A minibinder for a Crp/Fnr family regulator, edit by edit

The target, a Crp/Fnr family transcriptional regulator from Leadbetterella byssophila, has this sequence: MKNFALDTYAQCFIISATNLHKTMYAPIIQHVPKGMILSKPGQIYLVKKGVVREFITLNSGDEVTTQMIPEKEYFFCSSKSSRQKYQVLEASILQRMENPGPRELTSILEETLSRIELRAELLKLKRPGERLETFEKQYPNLCNRVPHYHVASLLNITPQTLSRIRRIRALRKRPPS

The 74-residue binder starts as: MSDKEESKKERKKRRKDEEEEVEEEIAEQILQIVIELFATGGIDEEDLKKILRRFKEAFRVIKKPFKDDDDDDD

This is the structural model for those sequences.
Amino acid sequence: MKNFALDTYAQCFIISATNLHKTMYAPIIQHVPKGMILSKPGQIYLVKKGVVREFITLNSGDEVTTQMIPEKEYFFCSSKSSRQKYQVLEASILQRMENPGPRELTSILEETLSRIELRAELLKLKRPGERLETFEKQYPNLCNRVPHYHVASLLNITPQTLSRIRRIRALRKRPPS
Amino acid sequence: MSDKEESKKERKKRRKDEEEEVEEEIAEQILQIVIELFATGGIDEEDLKKILRRFKEAFRVIKKPFKDDDDDDD
Repeated sequence: MKNFALDTYAQCFIISATNLHKTMYAPIIQHVPKGMILSKPGQIYLVKKGVVREFITLNSGDEVTTQMIPEKEYFFCSSKSSRQKYQVLEASILQRMENPGPRELTSILEETLSRIELRAELLKLKRPGERLETFEKQYPNLCNRVPHYHVASLLNITPQTLSRIRRIRALRKRPPS
Repeated sequence: MSDKEESKKERKKRRKDEEEEVEEEIAEQILQIVIELFATGGIDEEDLKKILRRFKEAFRVIKKPFKDDDDDDD
């Protein structure tokens, strides 16, 4: 899947950088209600409190959750040709980053790549139970905080399969009668 | 789903096609993020080259063929 030459992306990069400096002033700390989809392109956020999902709407119209972004992580709401959208999954506090320094930019890149790599690693696992276990190892208790159908989407399993796995785990915790 | 009856084989193919669409978007996202962050943050050309090399490694992982293993009864 070789889609683009580096020179082509460099031209898009120059155009995007020009547009980014025109970003309108907005509060640095934003309280965002559950369910809101973030629509301002070119914004960089730090999740101070809450959970954000990244999702893509396929050509079929179906949504696919591609990342979960919890507290203390950055994300970039890209402006160009991006199909990714960002939705707040609980009442959240986001910090908008203006003029980020090298440390913040490095954190944004590393965290985004880590989330993308986690999904790729999850999807290579054959068993849905192993996918859930690997996800929860990285993000303890996150599955309990967000709608399960978004977790199922991220793991590329059906919500019914996720429910079955979770019930089996709950039964293991019940005392014998 | 009686109006959209799919065989098990057709459902697997549809899932594979959808995941390929997602993988293409993720690859484009990585490239766009790297380029935009380079422009925004003043990361120099050497840092960009290192980042693009990491992207190629991640892209190789993402682009592995989808395995036919979603028939497990978990």

The site combines a target helix, running roughly from P102 to K124, with neighbouring strands and loops that carry I56, L58, V64, F76, R83 and Q84. The binder's first helix lies across both parts, and its second meets the target helix. All structures and outcomes here come from computation, not from an assay. Each trial edits the best binder so far, called the parent sequence, and is compared with it.

The first trial makes E36L and L37I. Binder E36 touches target F76 and hydrogen-bonds to S78, while binder L37 rests on target L105 and L109. With the parent sequence as the baseline, predicted affinity stays about level, so neither edit is kept. In a shifted pose, both new side chains lie on this hydrophobic patch, which seems to accept either aliphatic shape at position 37.

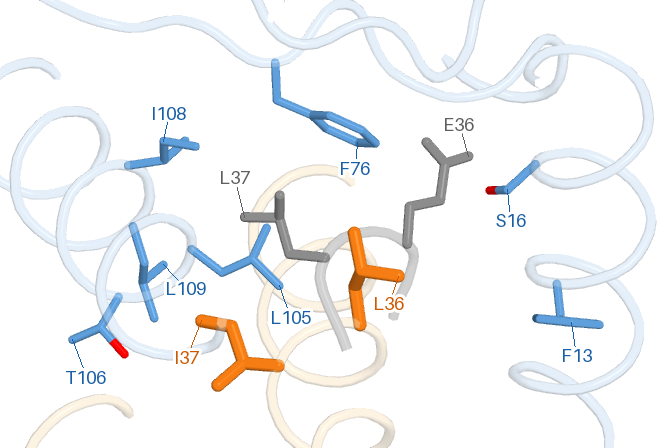
E36L and L37I near target F76, L105 and L109, with old side chains gray, new ones orange and target residues blue. Here and below, any dashes link polar atoms that lie close in one sampled model; some don't hold up in repeat predictions, and the text doesn't count them.

Next come E18K and A58I. Binder E18 lies on target L58, close to the like charge of D62, and binder A58 touches target E117. Introducing the pair greatly raises predicted affinity, and this becomes the parent sequence. The pose shifts, K18 forms a salt bridge with target D62, and the new isoleucine also reaches target L113. Relieving charge repulsion and burying more hydrophobic surface are both plausible causes, though their shares are unknown.

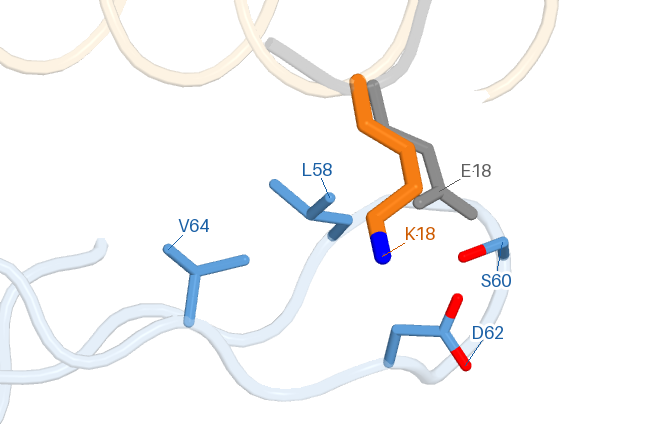
E18K beside target L58, D62 and V64.

The third trial pairs L37Y with D47S. Binder L37 now sits against target F76 and L105, and binder D47 grazes target T106. The model predicts severely impaired binding, and the edits are dropped. S47 hydrogen-bonds to target T106, but Y37 trades F76 for L109, and the binder moves, losing salt bridges to target R119 and R83. Tyrosine may be too bulky for this patch.

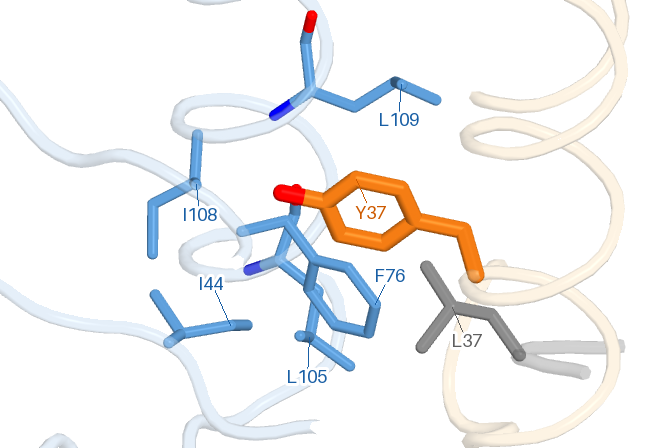
L37Y among target F76, L105 and L109.

In the trial of K18P and E25A, binder K18 starts out paired with target D62, while binder E25 lies on target I56 and forms a salt bridge with R83. Predicted affinity remains near baseline, and the parent sequence stands. Both bridges vanish, but P18 still touches target L58, and A25 still touches I56 and R83. The bridges therefore look dispensable, and position 18 may gain more from losing an acid than from acquiring a base.

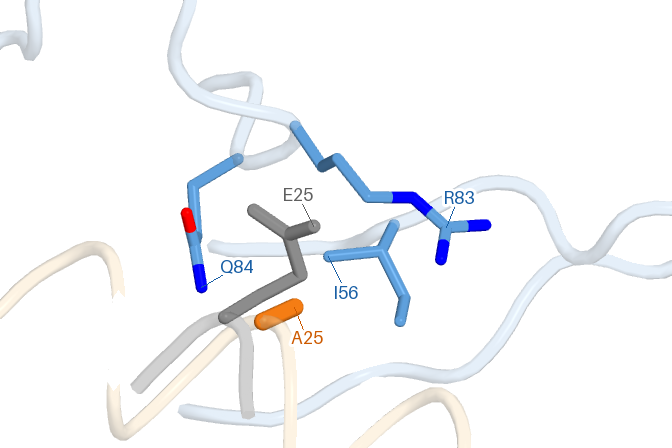
E25A beside target I56, R83 and Q84.

V22D and F66L follow. Binder V22 nestles among target I56, L58 and V64, and binder F66 leans on target K124 and K126. Introducing them sharply lowers predicted affinity, and both are discarded. The model cannot place this binder reliably, so there are no new contacts to read. Burying a charge in a hydrophobic cluster is costly, which makes V22D the likelier cause.

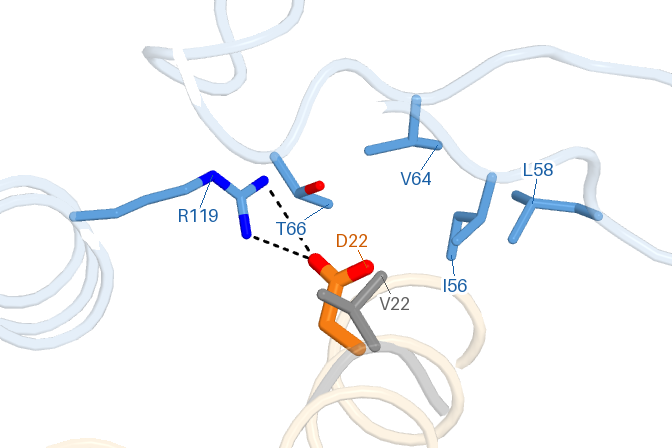
V22D with target I56, L58 and V64.

The sixth trial makes E21A and V61T. Binder E21 touches target L58, hydrogen-bonds to N59 and pairs with R83, whereas binder V61 only brushes target K124. Modelled binding is much weaker, so the parent sequence stays. A21 has none of those polar contacts, and T61 meets target A120. The lost network may matter, but so may threonine, which is polar and favors helices poorly.

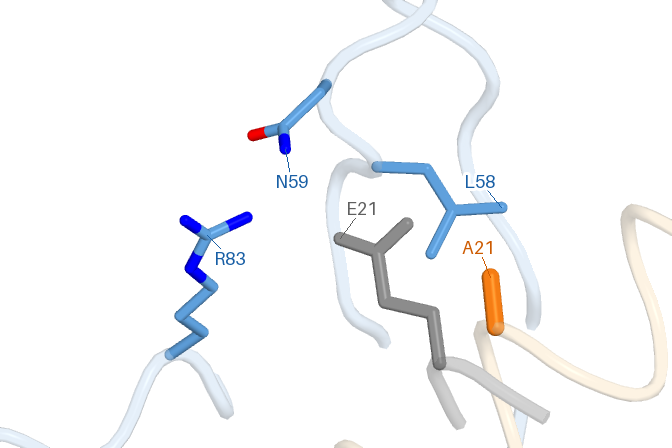
E21A facing target L58, N59 and R83.

I58H and I62D alter the second helix. Binder I58 covers target L113 and E117, and binder I62 rests on target A120 with a backbone hydrogen bond to K124. Against the parent sequence, predicted affinity falls, and the pair is set aside. In a shifted pose, H58 leaves target L113 and hydrogen-bonds to E121, while the new aspartate finds no lasting partner. This stretch of the target helix probably prefers hydrophobic cover.

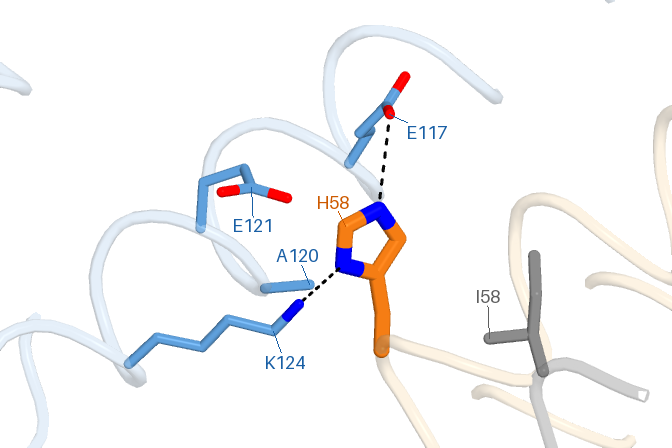
I58H near target E117, A120, E121 and K124, with the old binder laid onto the new pose.

The next edits are Q32D and D71A. Binder Q32 hydrogen-bonds to target S81, and D71, in the binder's tail, has no regular partner. Introducing them leaves predicted affinity about the same, and neither is carried forward. D32 keeps the bond to target S81 and A71 stays free, so the interface has little reason to respond.

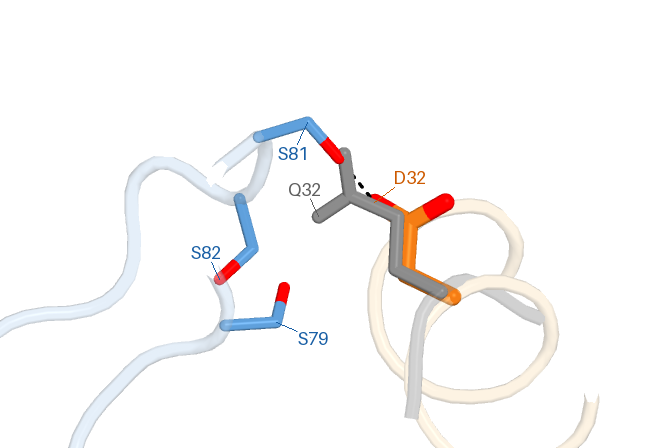
Q32D beside target S79, S81 and S82.

The ninth trial combines K18L and I26L. Binder K18 contacts target L58 and D62, and binder I26 lies against target I116. The model predicts impaired binding, so the edits are dropped. L18 retains target L58 and L26 adds T66, but the pose shifts, and binder I33 leaves target F76. Since proline at 18 also lacked the salt bridge, the changed shape at 26 is the more likely cause.

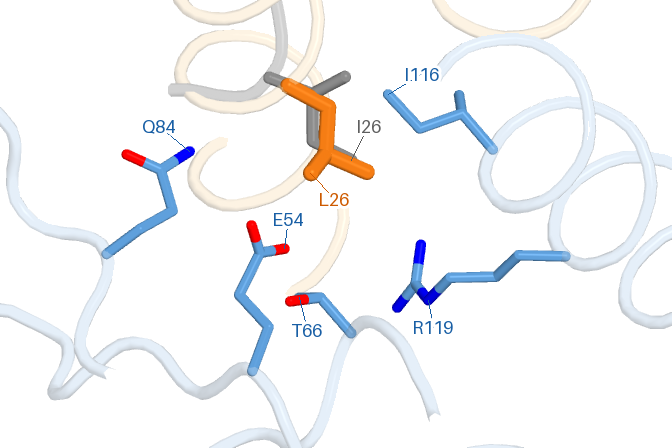
I26L among target T66, I116 and R119.

E19D and K50E each change a charged residue. Binder E19 forms a salt bridge with target R119, and binder K50 forms one with target E110. Predicted affinity drops far below baseline, and the parent sequence is retained. The shorter D19 only skims target N156, and E50 has no stable contact. Both bridges are gone, and placing an acid near target E110 may add repulsion.

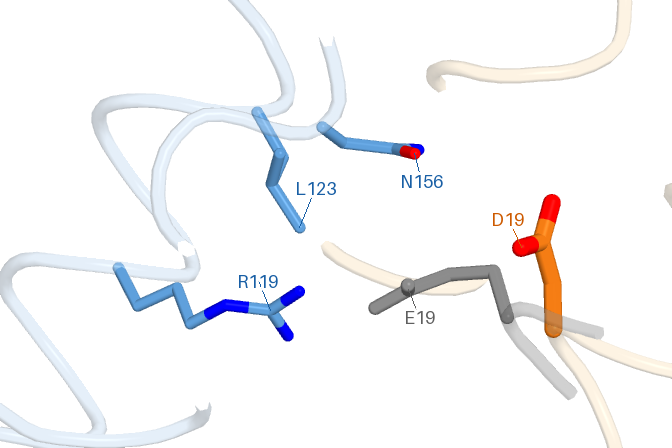
E19D near target R119, L123 and N156.

E21L comes with I30R. Binder E21 holds target N59 and R83, and binder I30 sits on target L113 and I116. Introducing both roughly preserves predicted affinity, and the parent sequence is unchanged. L21 disengages, but in a shifted pose R30 forms a salt bridge with target E54 and a hydrogen bond to Y86. These may offset the loss, or the network at 21 may matter less than the alanine trial suggested.

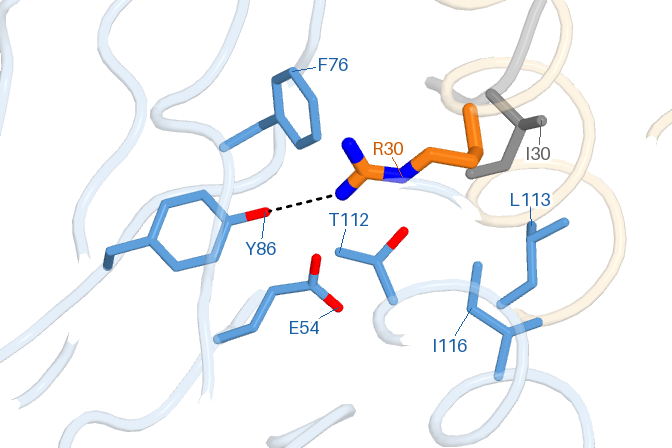
I30R among target E54, F76, Y86 and I116.

The twelfth trial makes Q29Y and R54I. Binder Q29 hydrogen-bonds to target E54, Q84 and Y86. Binder R54 lies across target L113, hydrogen-bonds to S114 and the E110 backbone, and pairs with E117. Modelled binding is greatly impaired, and both edits are discarded. Y29 still bonds to target E54 and Y86, while I54 keeps only L113. Losing the arginine's polar contacts is a likely cost, though the ring may also crowd its site.

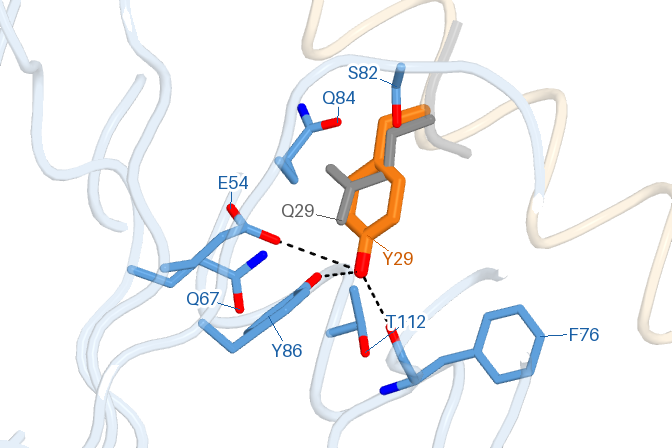
Q29Y among target E54, F76, Q84 and Y86.

R54L and I62H are tried next, replacing the binder arginine that spans target E110 to E117 and the isoleucine on target A120. Relative to the parent sequence, predicted affinity is lower, so neither is kept. The binder shifts, L54 settles on target I116 and E117, and H62 makes no persistent contact. Leucine offers packing but cannot supply arginine's charge, and the loss at 62 may contribute.

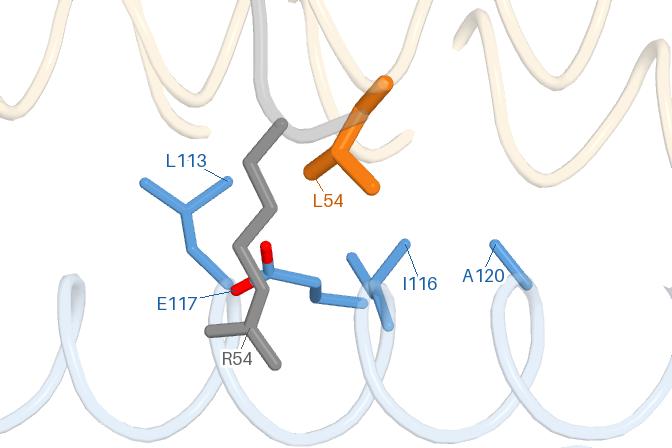
R54L near target L113, I116 and E117, with the old binder laid onto the new pose.

R54N and D71V change the same well-connected binder arginine and the unengaged tail aspartate. Introducing them steeply lowers predicted affinity, and the parent sequence stays. The pose moves, N54 loses hold of the target, and V71 just grazes target K126. Position 71 tolerated alanine, so the loss probably comes from 54, where asparagine lacks both reach and charge.

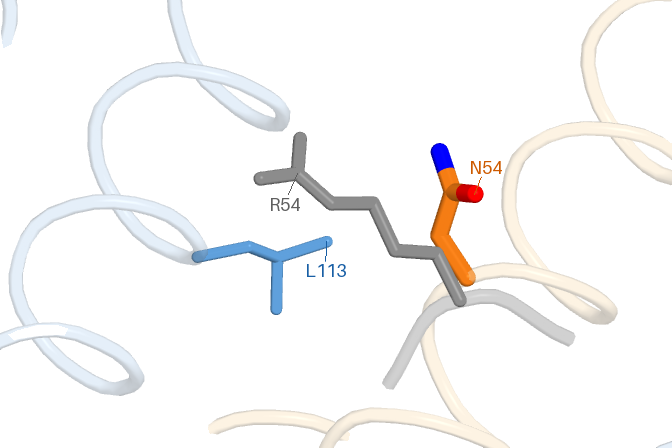
R54N near target L113, with the old binder laid onto the new pose.

The fifteenth trial pairs Q29N with V61L. Binder Q29 bonds to target E54, Q84 and Y86, and binder V61 makes only glancing contact with target K124. The model predicts improved binding, and this becomes the parent sequence. N29 hydrogen-bonds to target S82 and Q84, L61 rests on target A120, and binder V34 now reaches target L109. The shorter amide may let the first helix settle closer. Threonine also reached A120, so any benefit from leucine probably involves its hydrophobicity or helix preference.

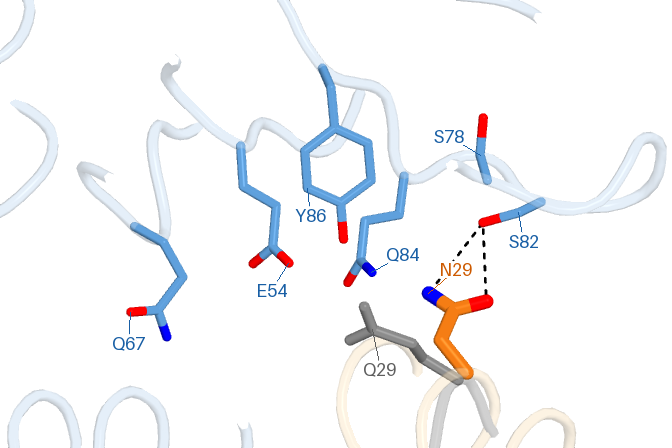
Q29N among target E54, S82, Q84 and Y86.

R15F and I43V act on lightly engaged residues. Binder R15 brushes target N156, and binder I43 skims target P102, L105, T106 and L109. Predicted affinity falls below the new baseline, and the edits are dropped. F15 lies on target N156 and V43 on L105, while binder N29 loses its bond to target Q84 and binder V34 leaves L109. The contacts at the edited positions do not explain the decline.

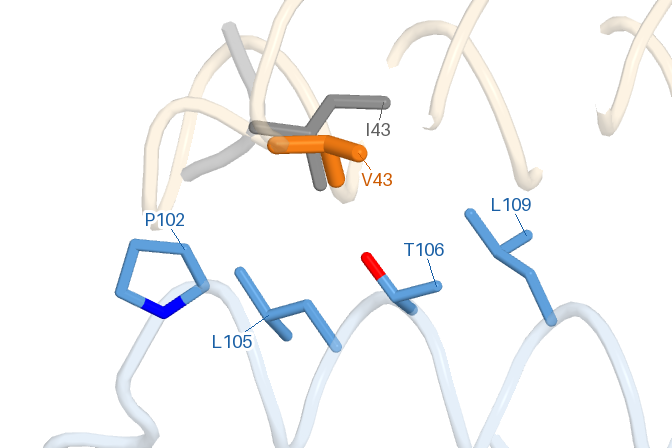
I43V near target P102, L105, T106 and L109.

E25I and K50R follow. Binder E25 contacts target I56 and pairs with R83, and binder K50 now has only faint contact with target E110. Introducing them keeps predicted affinity about level, so the parent sequence stands. I25 retains the packing without the salt bridge, and R50 forms a bridge to target E110. As with alanine, position 25 seems not to need a charge.

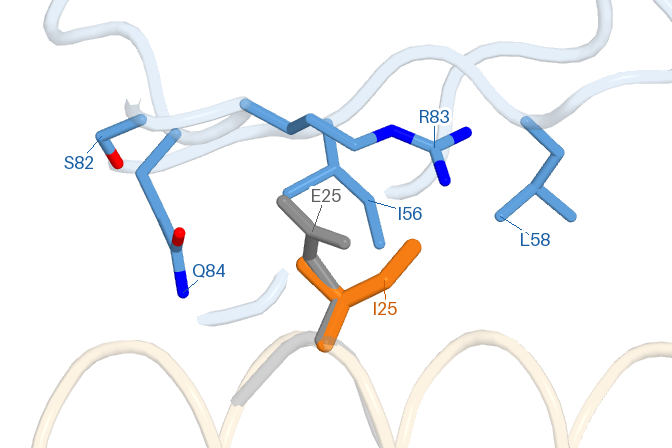
E25I beside target I56, R83 and Q84.

Another trial makes E19T and Q32D. Binder E19 pairs with target R119, and binder Q32 lightly brushes target S79. Modelled binding is essentially unaltered, and neither edit is kept. T19 hydrogen-bonds to target N156, and D32 has no consistent partner. The bridge to target R119 appears replaceable, which points toward K50E in the earlier E19D trial without proving it responsible.

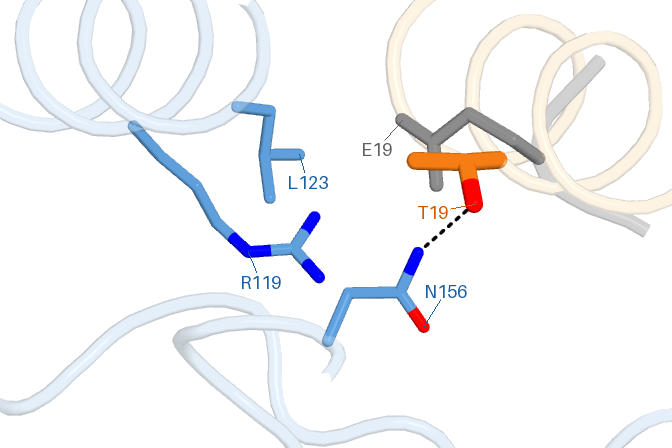
E19T near target R119, L123 and N156.

The best design carries E18K, Q29N, A58I and V61L. Its interface is confidently modelled, and it is predicted to bind far better than the starting design. Its sequence is: MSDKEESKKERKKRRKDKEEEVEEEIAENILQIVIELFATGGIDEEDLKKILRRFKEIFRLIKKPFKDDDDDDD

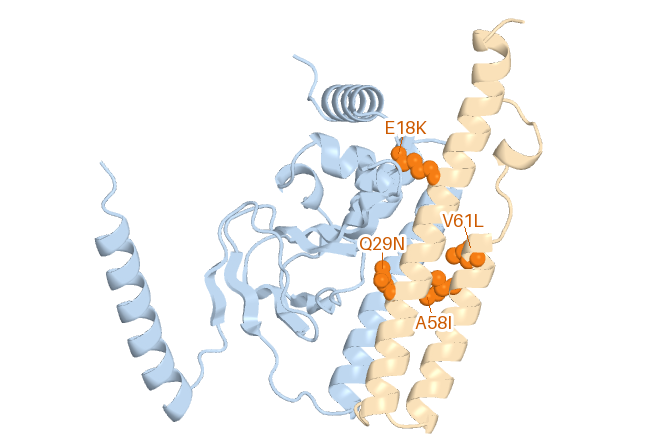
The final complex, with the target pale blue, the binder pale orange and side chains that differ from the start as orange spheres.

For this target, the predictions favor hydrophobic side chains along both binder helices, though paired edits make each position's role an inference. On the first helix, binder V22 covers target L58 and V64, I26 and I30 meet I116, and I33, V34 and L37 cover the patch formed by F76, L105 and L109. On the second, aliphatic residues at binder positions 51, 58, 61 and 62 follow the target helix from L109 to A120.

Among polar residues, the best supported is binder R54, which reaches target E110, S114 and E117. The predictions also favor a small amide at binder position 29 facing target S82 and Q84, a non-acidic residue at 18 near target D62, and a basic one at 50 near target E110. Binder positions 19, 25, 32 and 71 look more permissive, and the evidence at 21 is mixed. They argue against acids at binder positions 22, 50 and 62, histidine at 58 or 62, tyrosine at 29 or 37, and giving up the arginine at 54.